Client: An arginine on a strand of my target, the Micrococcales flagellar assembly factor FliW, sits among several side chains of my nanobody.

The target is MSTLVFEQPMPGLDPHTVYELDAVDGADGVFSLRPSDAPDVRLFVLEAAVYAPEYAPEVERASAEVGLGPGDSPRLLVVATPGESGTSVNLAAPVVVNESEGRAVQAILEGWDLRAPLP

The starting nanobody is EVKLVESGGGLVQPGGSLRLSCAASGGTLRLYLTGWYRQTPGKQRDLVADIFKDLGADYGDSVKGRFTISRDNTKNTVYLQMNSLKPEDTAVYYCARPKDLDVAVYRREDFYWGQGTQVTVSS

Predicted starting complex, target first:
Amino acid sequence: MSTLVFEQPMPGLDPHTVYELDAVDGADGVFSLRPSDAPDVRLFVLEAAVYAPEYAPEVERASAEVGLGPGDSPRLLVVATPGESGTSVNLAAPVVVNESEGRAVQAILEGWDLRAPLP
Amino acid sequence: EVKLVESGGGLVQPGGSLRLSCAASGGTLRLYLTGWYRQTPGKQRDLVADIFKDLGADYGDSVKGRFTISRDNTKNTVYLQMNSLKPEDTAVYYCARPKDLDVAVYRREDFYWGQGTQVTVSS
Repeated sequence: MSTLVFEQPMPGLDPHTVYELDAVDGADGVFSLRPSDAPDVRLFVLEAAVYAPEYAPEVERASAEVGLGPGDSPRLLVVATPGESGTSVNLAAPVVVNESEGRAVQAILEGWDLRAPLP
Repeated sequence: EVKLVESGGGLVQPGGSLRLSCAASGGTLRLYLTGWYRQTPGKQRDLVADIFKDLGADYGDSVKGRFTISRDNTKNTVYLQMNSLKPEDTAVYYCARPKDLDVAVYRREDFYWGQGTQVTVSS
């Protein structure tokens, strides 16, 4: 449904910076994220405000990188990994989004779980 | 090794319906992103639909509202119900499942693929 332009490629996903973000049917706050130039590649991301409402990382540097000011709130998306015990999310590397401009960057954070179970 | 076998294809009139089945052996479909892709000659395989256990179903734009993916874990089978078929839906339909669980990035080169079933929509 929308296009995100990353300030640089996400780790492991060189050289892709332009992605299509599409809502997944039947699940609020779930999206597929696909490079516009590589239809063979796809990730799933979750709206952190929906699935991890207590998640409040310090992302001021990443927010500034995508053009957000001190009074602006970023949209946070977290990469999902389905697994045998259920789906986990990467809270250590949120995708920080300026929704009005469609600009994004993946922040790398210390002190957060790489594989947090969904609540 | 996982083997995927598609069935249910055939010739149908515009506006008609078909139900495709994908039966798996040698491994389960439960827990995995499993879905349907289609291909016309000279083009890449396009996503039609796939289904997550926990995260719902993802559909290609051209089939939303007309096609429904479902899974029967007791039969280790994924289905594609195709309604309101159009000539543009004519393609070979493939079933696919990732080889590995616990991946965050899905790459189609890392999937098991079936041999495909032909769907032809023509008057």

Consultant: That is target Arg42, met by the binder's Tyr37, Leu47, Asp50 and Asp58. The binder's third binding loop, CDR3, also hydrogen-bonds to its backbone. Numbering runs sequentially along each chain. All structures and outcomes here are computed, not measured, and real binding may differ.

Client: In which direction do the binder mutations tyrosine 59 to isoleucine and aspartate 102 to methionine push binding?

Consultant: Sharply downward, by prediction. Tyr59 in CDR2 rests against target Asp25, and Asp102 in CDR3 hydrogen-bonds to target Pro82 and Arg115. The variant cannot be placed reliably, and neither mutation can be singled out.

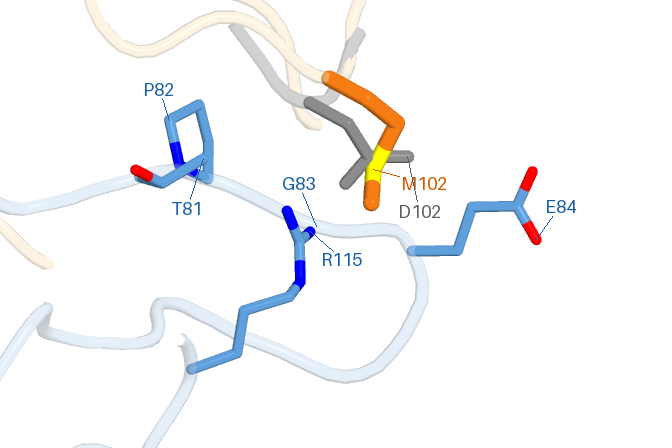
Aspartate 102 to methionine near target Pro82 and Arg115, with the old side chain gray, the new orange and target residues blue. Throughout, dashed lines are the polar contacts of just the one model drawn; the text counts only contacts that most of the models share.

Client: How would binding shift with aspartate 102 to glutamate, alanine 104 to tyrosine and tyrosine 106 to tryptophan?

Consultant: It is expected to weaken greatly. In CDR3, Ala104 lies close to two target strands, and Tyr106 leans on target Phe44. Larger rings may not fit, though no dependable pose confirms that.

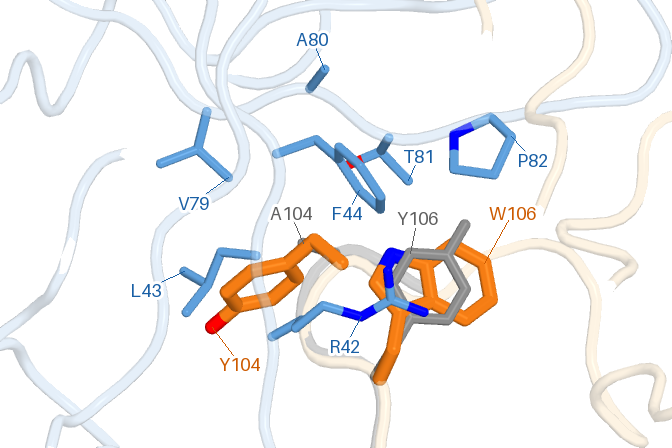
Tyrosine 106 to tryptophan and alanine 104 to tyrosine, near target Arg42, Phe44 and Val79.

Client: Is a variant with valine 103 to glutamine, valine 105 to leucine and arginine 107 to lysine stronger or weaker than the current lead?

Consultant: Much weaker, as modelled. Binder position 103 still only grazes the target, and Leu105 adds target Val41 to its neighbours Leu13 and Leu43. Lys107 loses arginine's hydrogen bond to the target's Gly12 backbone, which may outweigh that extra packing.

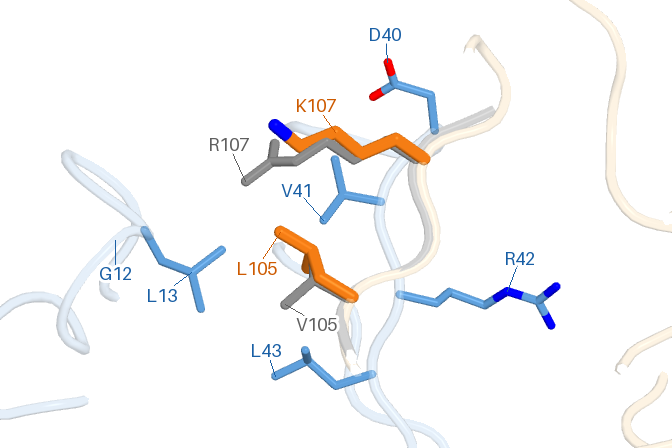
Valine 105 to leucine and arginine 107 to lysine, near target Gly12, Leu13 and Leu43.

Client: Tell me whether aspartate 50 to glutamate with arginine 108 to isoleucine affects binding.

Consultant: It seems to: predicted binding weakens. Binder Ile108 keeps the backbone pairing with target Asp40 but gives up that salt bridge and a hydrogen bond to target Pro39. Glu50 in CDR2 still pairs with target Arg42, while binder Asp58 stops doing so, perhaps disturbed by the longer acid.

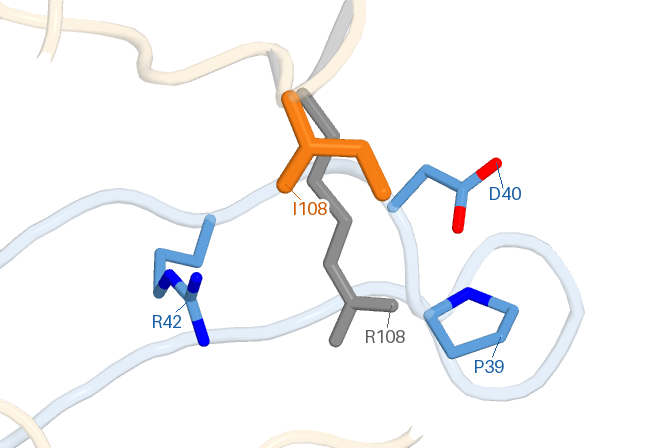
Arginine 108 to isoleucine, near target Pro39, Asp40 and Arg42.

Client: For glycine 56 to proline, alanine 104 to glycine and arginine 107 to tyrosine, what is the direction of any change?

Consultant: Steeply downward in the predictions, with no trustworthy pose. The binder's Gly56 and Ala104 make only light contact, so altered loop flexibility could matter, as could removing the arginine that reaches target Gly12.

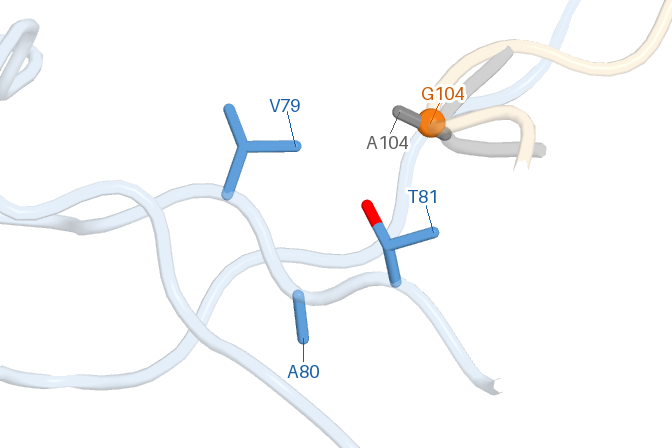
Alanine 104 to glycine, near target Val79, Ala80 and Thr81.

Client: Aspartate 54 to tyrosine plus leucine 101 to tyrosine: good idea or bad?

Consultant: Bad for predicted binding, which drops. Tyr54 in CDR2 settles against target Gly86, and Tyr101 keeps leucine's contacts with target Gly83 and Glu84. However, hydrogen bonds from binder Tyr37 to target Arg42 and binder Asp102 to target Pro82 disappear, suggesting that the added bulk shifts the fit.

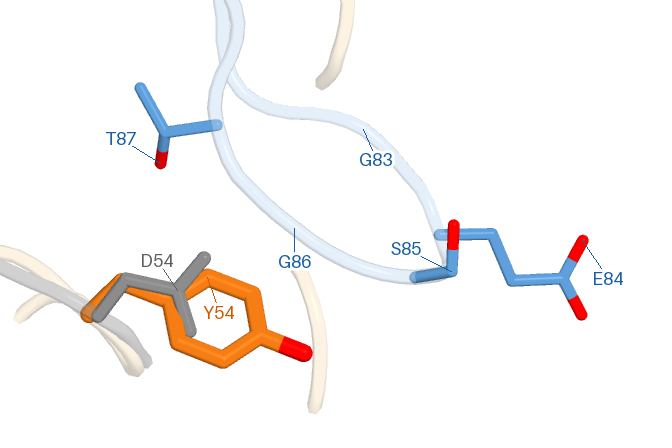
Aspartate 54 to tyrosine, near target Gly86 and Thr87.

Client: Which way do leucine 33 to serine, valine 105 to glutamate and tyrosine 106 to proline push binding?

Consultant: Far downward, as computed, leaving the pose uncertain. The original residues cover the target's hydrophobic Leu13, Leu43 and Phe44. Polar replacements probably suit that patch poorly, and proline cannot donate a backbone hydrogen bond.

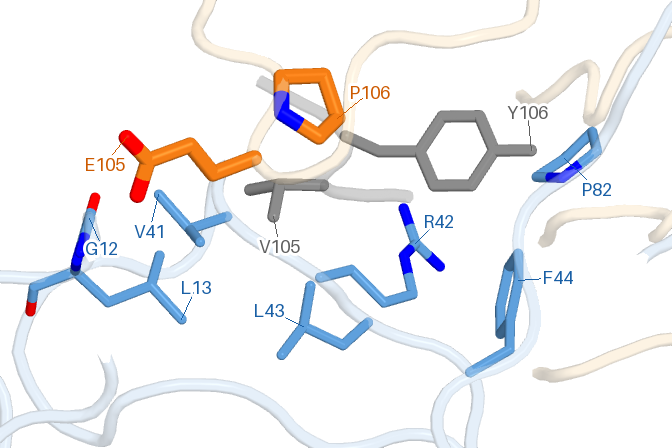
Valine 105 to glutamate and tyrosine 106 to proline, near target Leu13, Arg42, Leu43 and Phe44.

Client: How would binding shift with aspartate 50 to glutamate and aspartate 102 to arginine?

Consultant: It is predicted to weaken greatly. Binder Glu50 keeps the salt bridge to target Arg42, but binder Tyr37 loses its hydrogen bond there. Arg102 also forfeits the bonds to target Pro82 and Arg115, possibly repelled by the latter.

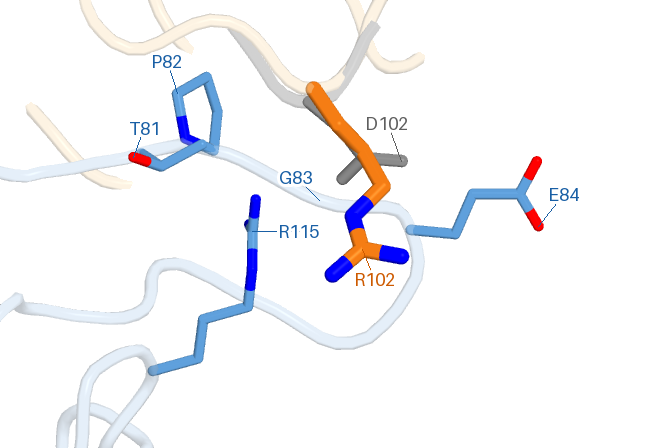
Aspartate 102 to arginine, near target Pro82 and Arg115.

Client: Stronger or weaker with aspartate 54 to asparagine and aspartate 58 to glutamate?

Consultant: Neither; modelled binding is about equal. Binder Glu58 holds target Arg42 and adds target Arg34 and Ser32, but approaches the target's like-charged Asp22. Asn54 makes no lasting contact, and binder Asp102 releases target Arg115. Gains and losses may cancel.

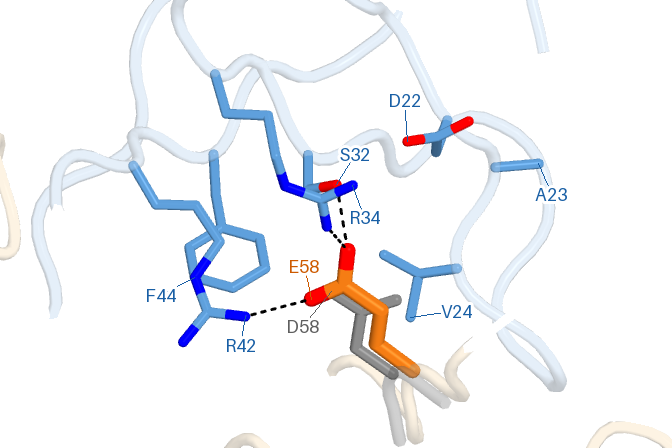
Aspartate 58 to glutamate, near target Asp22, Ser32, Arg34 and Arg42.

Client: Does aspartate 102 to lysine with arginine 108 to lysine affect binding?

Consultant: Not appreciably, in the predictions. Binder Lys102 trades the old hydrogen bonds for a salt bridge with target Glu84. That may offset Lys108 losing the salt bridge to target Asp40, and binder Phe52 leaving target Phe44.

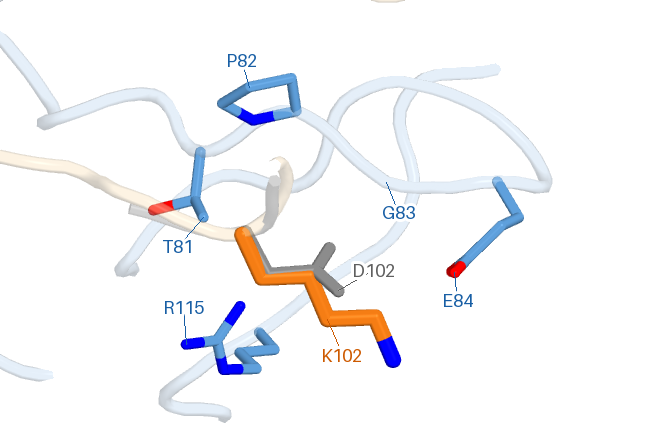
Aspartate 102 to lysine, near target Glu84 and Arg115.

Client: For valine 103 to glycine with alanine 104 to proline, which direction is it?

Consultant: Downward: computed binding deteriorates greatly. Both binder residues only brush the target around Thr81, and the variant has no reliable pose. Contacts explain little; a distorted CDR3 backbone is plausible.

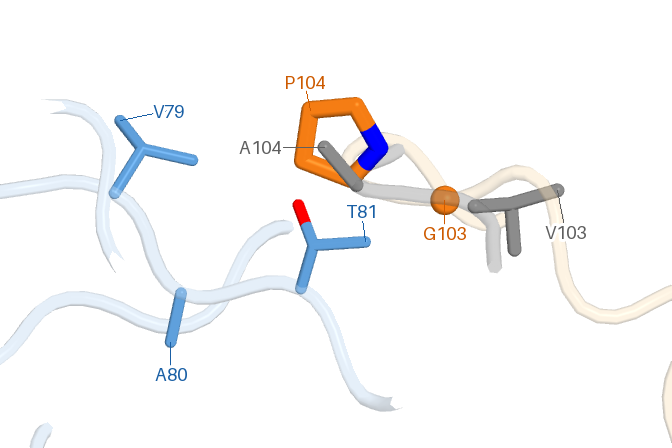
Alanine 104 to proline and valine 103 to glycine, near target Val79, Ala80 and Thr81.

Client: Leucine 31 to serine plus valine 103 to isoleucine: good idea or bad?

Consultant: Good; predicted affinity rises, and this replaces the starting design as the current lead. Ser31 in CDR1 eases off target Glu84, Ile103 still only skims target Thr81 and Pro82, and binder Tyr37 loses its bond to target Arg42. These contacts do not explain the gain.

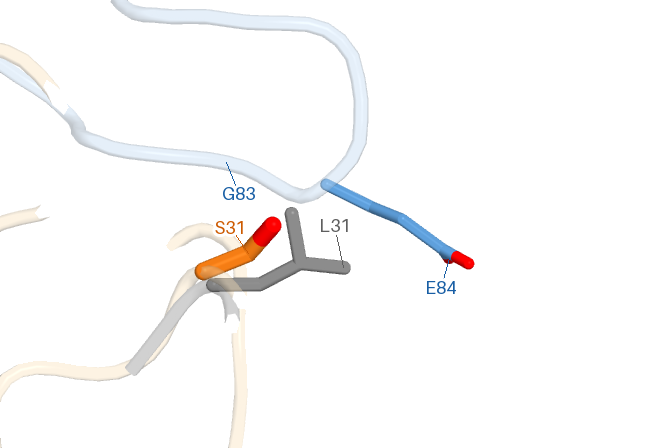
Leucine 31 to serine, near target Gly83 and Glu84.

Client: Where do aspartate 50 to glutamine, glycine 56 to methionine and aspartate 102 to glutamine push binding?

Consultant: Far below the current lead, by prediction. No credible pose emerges. Neutral Gln50 cannot form the salt bridge with target Arg42, a likely cost that this trial does not isolate.

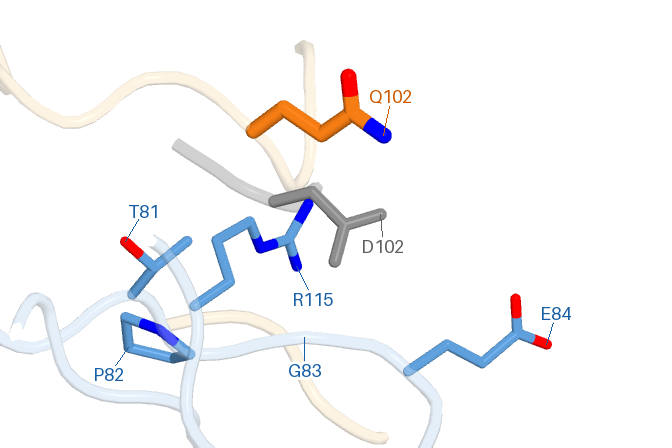
Aspartate 102 to glutamine, overlaid on the earlier design's pose, near target Pro82 and Arg115.

Client: How would binding shift with phenylalanine 52 to asparagine, aspartate 102 to glutamate and arginine 108 to leucine?

Consultant: It is expected to strengthen greatly, and all three join the current lead. Binder Glu102 keeps the backbone bond to target Pro82 and reaches target Arg115 for a salt bridge. Leu108 stays paired with target Asp40 while removing a positive charge near target Arg34. Asn52 relinquishes target Phe44, but the binder's Tyr37 and Leu47 re-engage target Arg42. Better charge matching may contribute, though no mutation earns the credit alone.

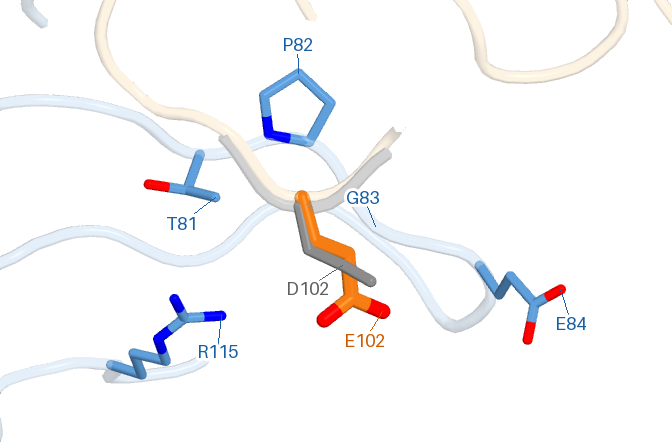
Aspartate 102 to glutamate, near target Pro82 and Arg115.

Client: Stronger or weaker with leucine 101 to proline, isoleucine 103 to glycine and leucine 108 to arginine?

Consultant: Much weaker, as modelled. Binder Pro101 loses leucine's snug fit along target Pro82 to Glu84, Gly103 hardly makes contact, and Arg108 lacks the backbone bond to target Asp40. Binder Tyr32 picks up target Glu84, but Tyr37 and Leu47 release target Arg42. CDR3 may have changed shape.

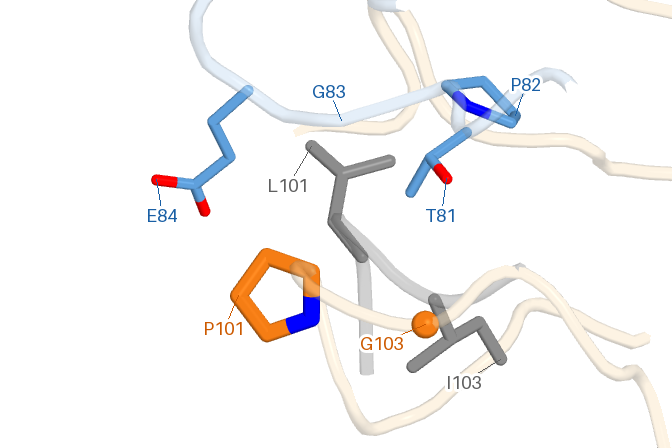
Leucine 101 to proline and isoleucine 103 to glycine, near target Thr81 to Glu84.

Client: Tell me whether asparagine 52 to leucine with tyrosine 106 to glutamine affects binding.

Consultant: It seems to: predicted binding weakens greatly. Binder Gln106 keeps the backbone bond to target Arg42 but no longer covers target Phe44, which binder Leu55 also leaves. Leu52 now contacts target Val24 and Phe44, apparently without making up for the ring.

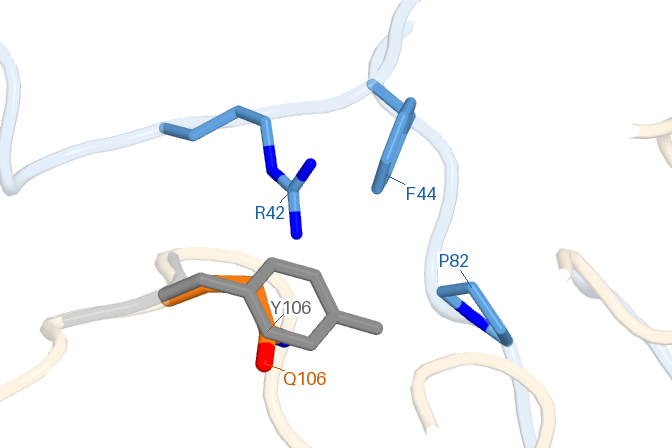
Tyrosine 106 to glutamine, near target Arg42, Phe44 and Pro82.

Client: Which design comes out best?

Consultant: The one carrying Ser31, Asn52, Glu102, Ile103 and Leu108, predicted to bind far better than the start, with a confidently modelled interface.

Its sequence is EVKLVESGGGLVQPGGSLRLSCAASGGTLRSYLTGWYRQTPGKQRDLVADINKDLGADYGDSVKGRFTISRDNTKNTVYLQMNSLKPEDTAVYYCARPKDLEIAVYRLEDFYWGQGTQVTVSS

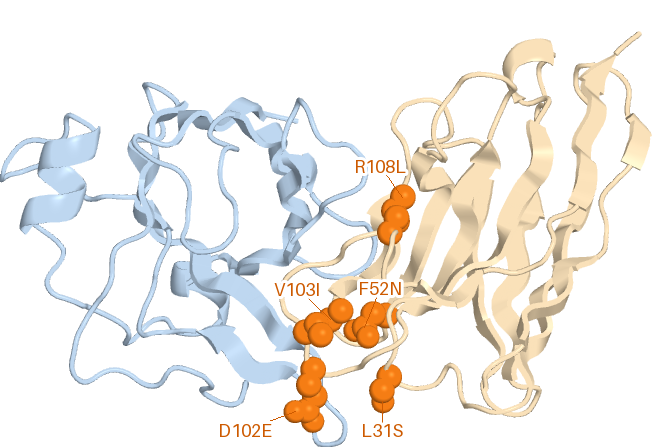
The final complex, with the target pale blue, the binder pale orange and side chains that differ from the start as orange spheres.

Client: What does this target want from a binder?

Consultant: The predictions favor surrounding target Arg42 with acids at binder positions 50 and 58, supported by Tyr37 and Leu47. They favor hydrophobic cover from Leu33, Leu55 and aromatic Tyr106 over target Phe44, from Val105 over target Leu13 and Leu43, and from Leu101 along target Pro82 to Glu84. Binder positions 102, 106 and 108 supply backbone hydrogen bonds, and the best combination has glutamate at 102, facing target Arg115, and uncharged leucine at 108.

Because mutations come in groups, the cautions are inferences: avoid proline or glycine within binder positions 101 to 106, polar replacements over the hydrophobic patch, and changes to Asp50, small Ala104 or Arg107.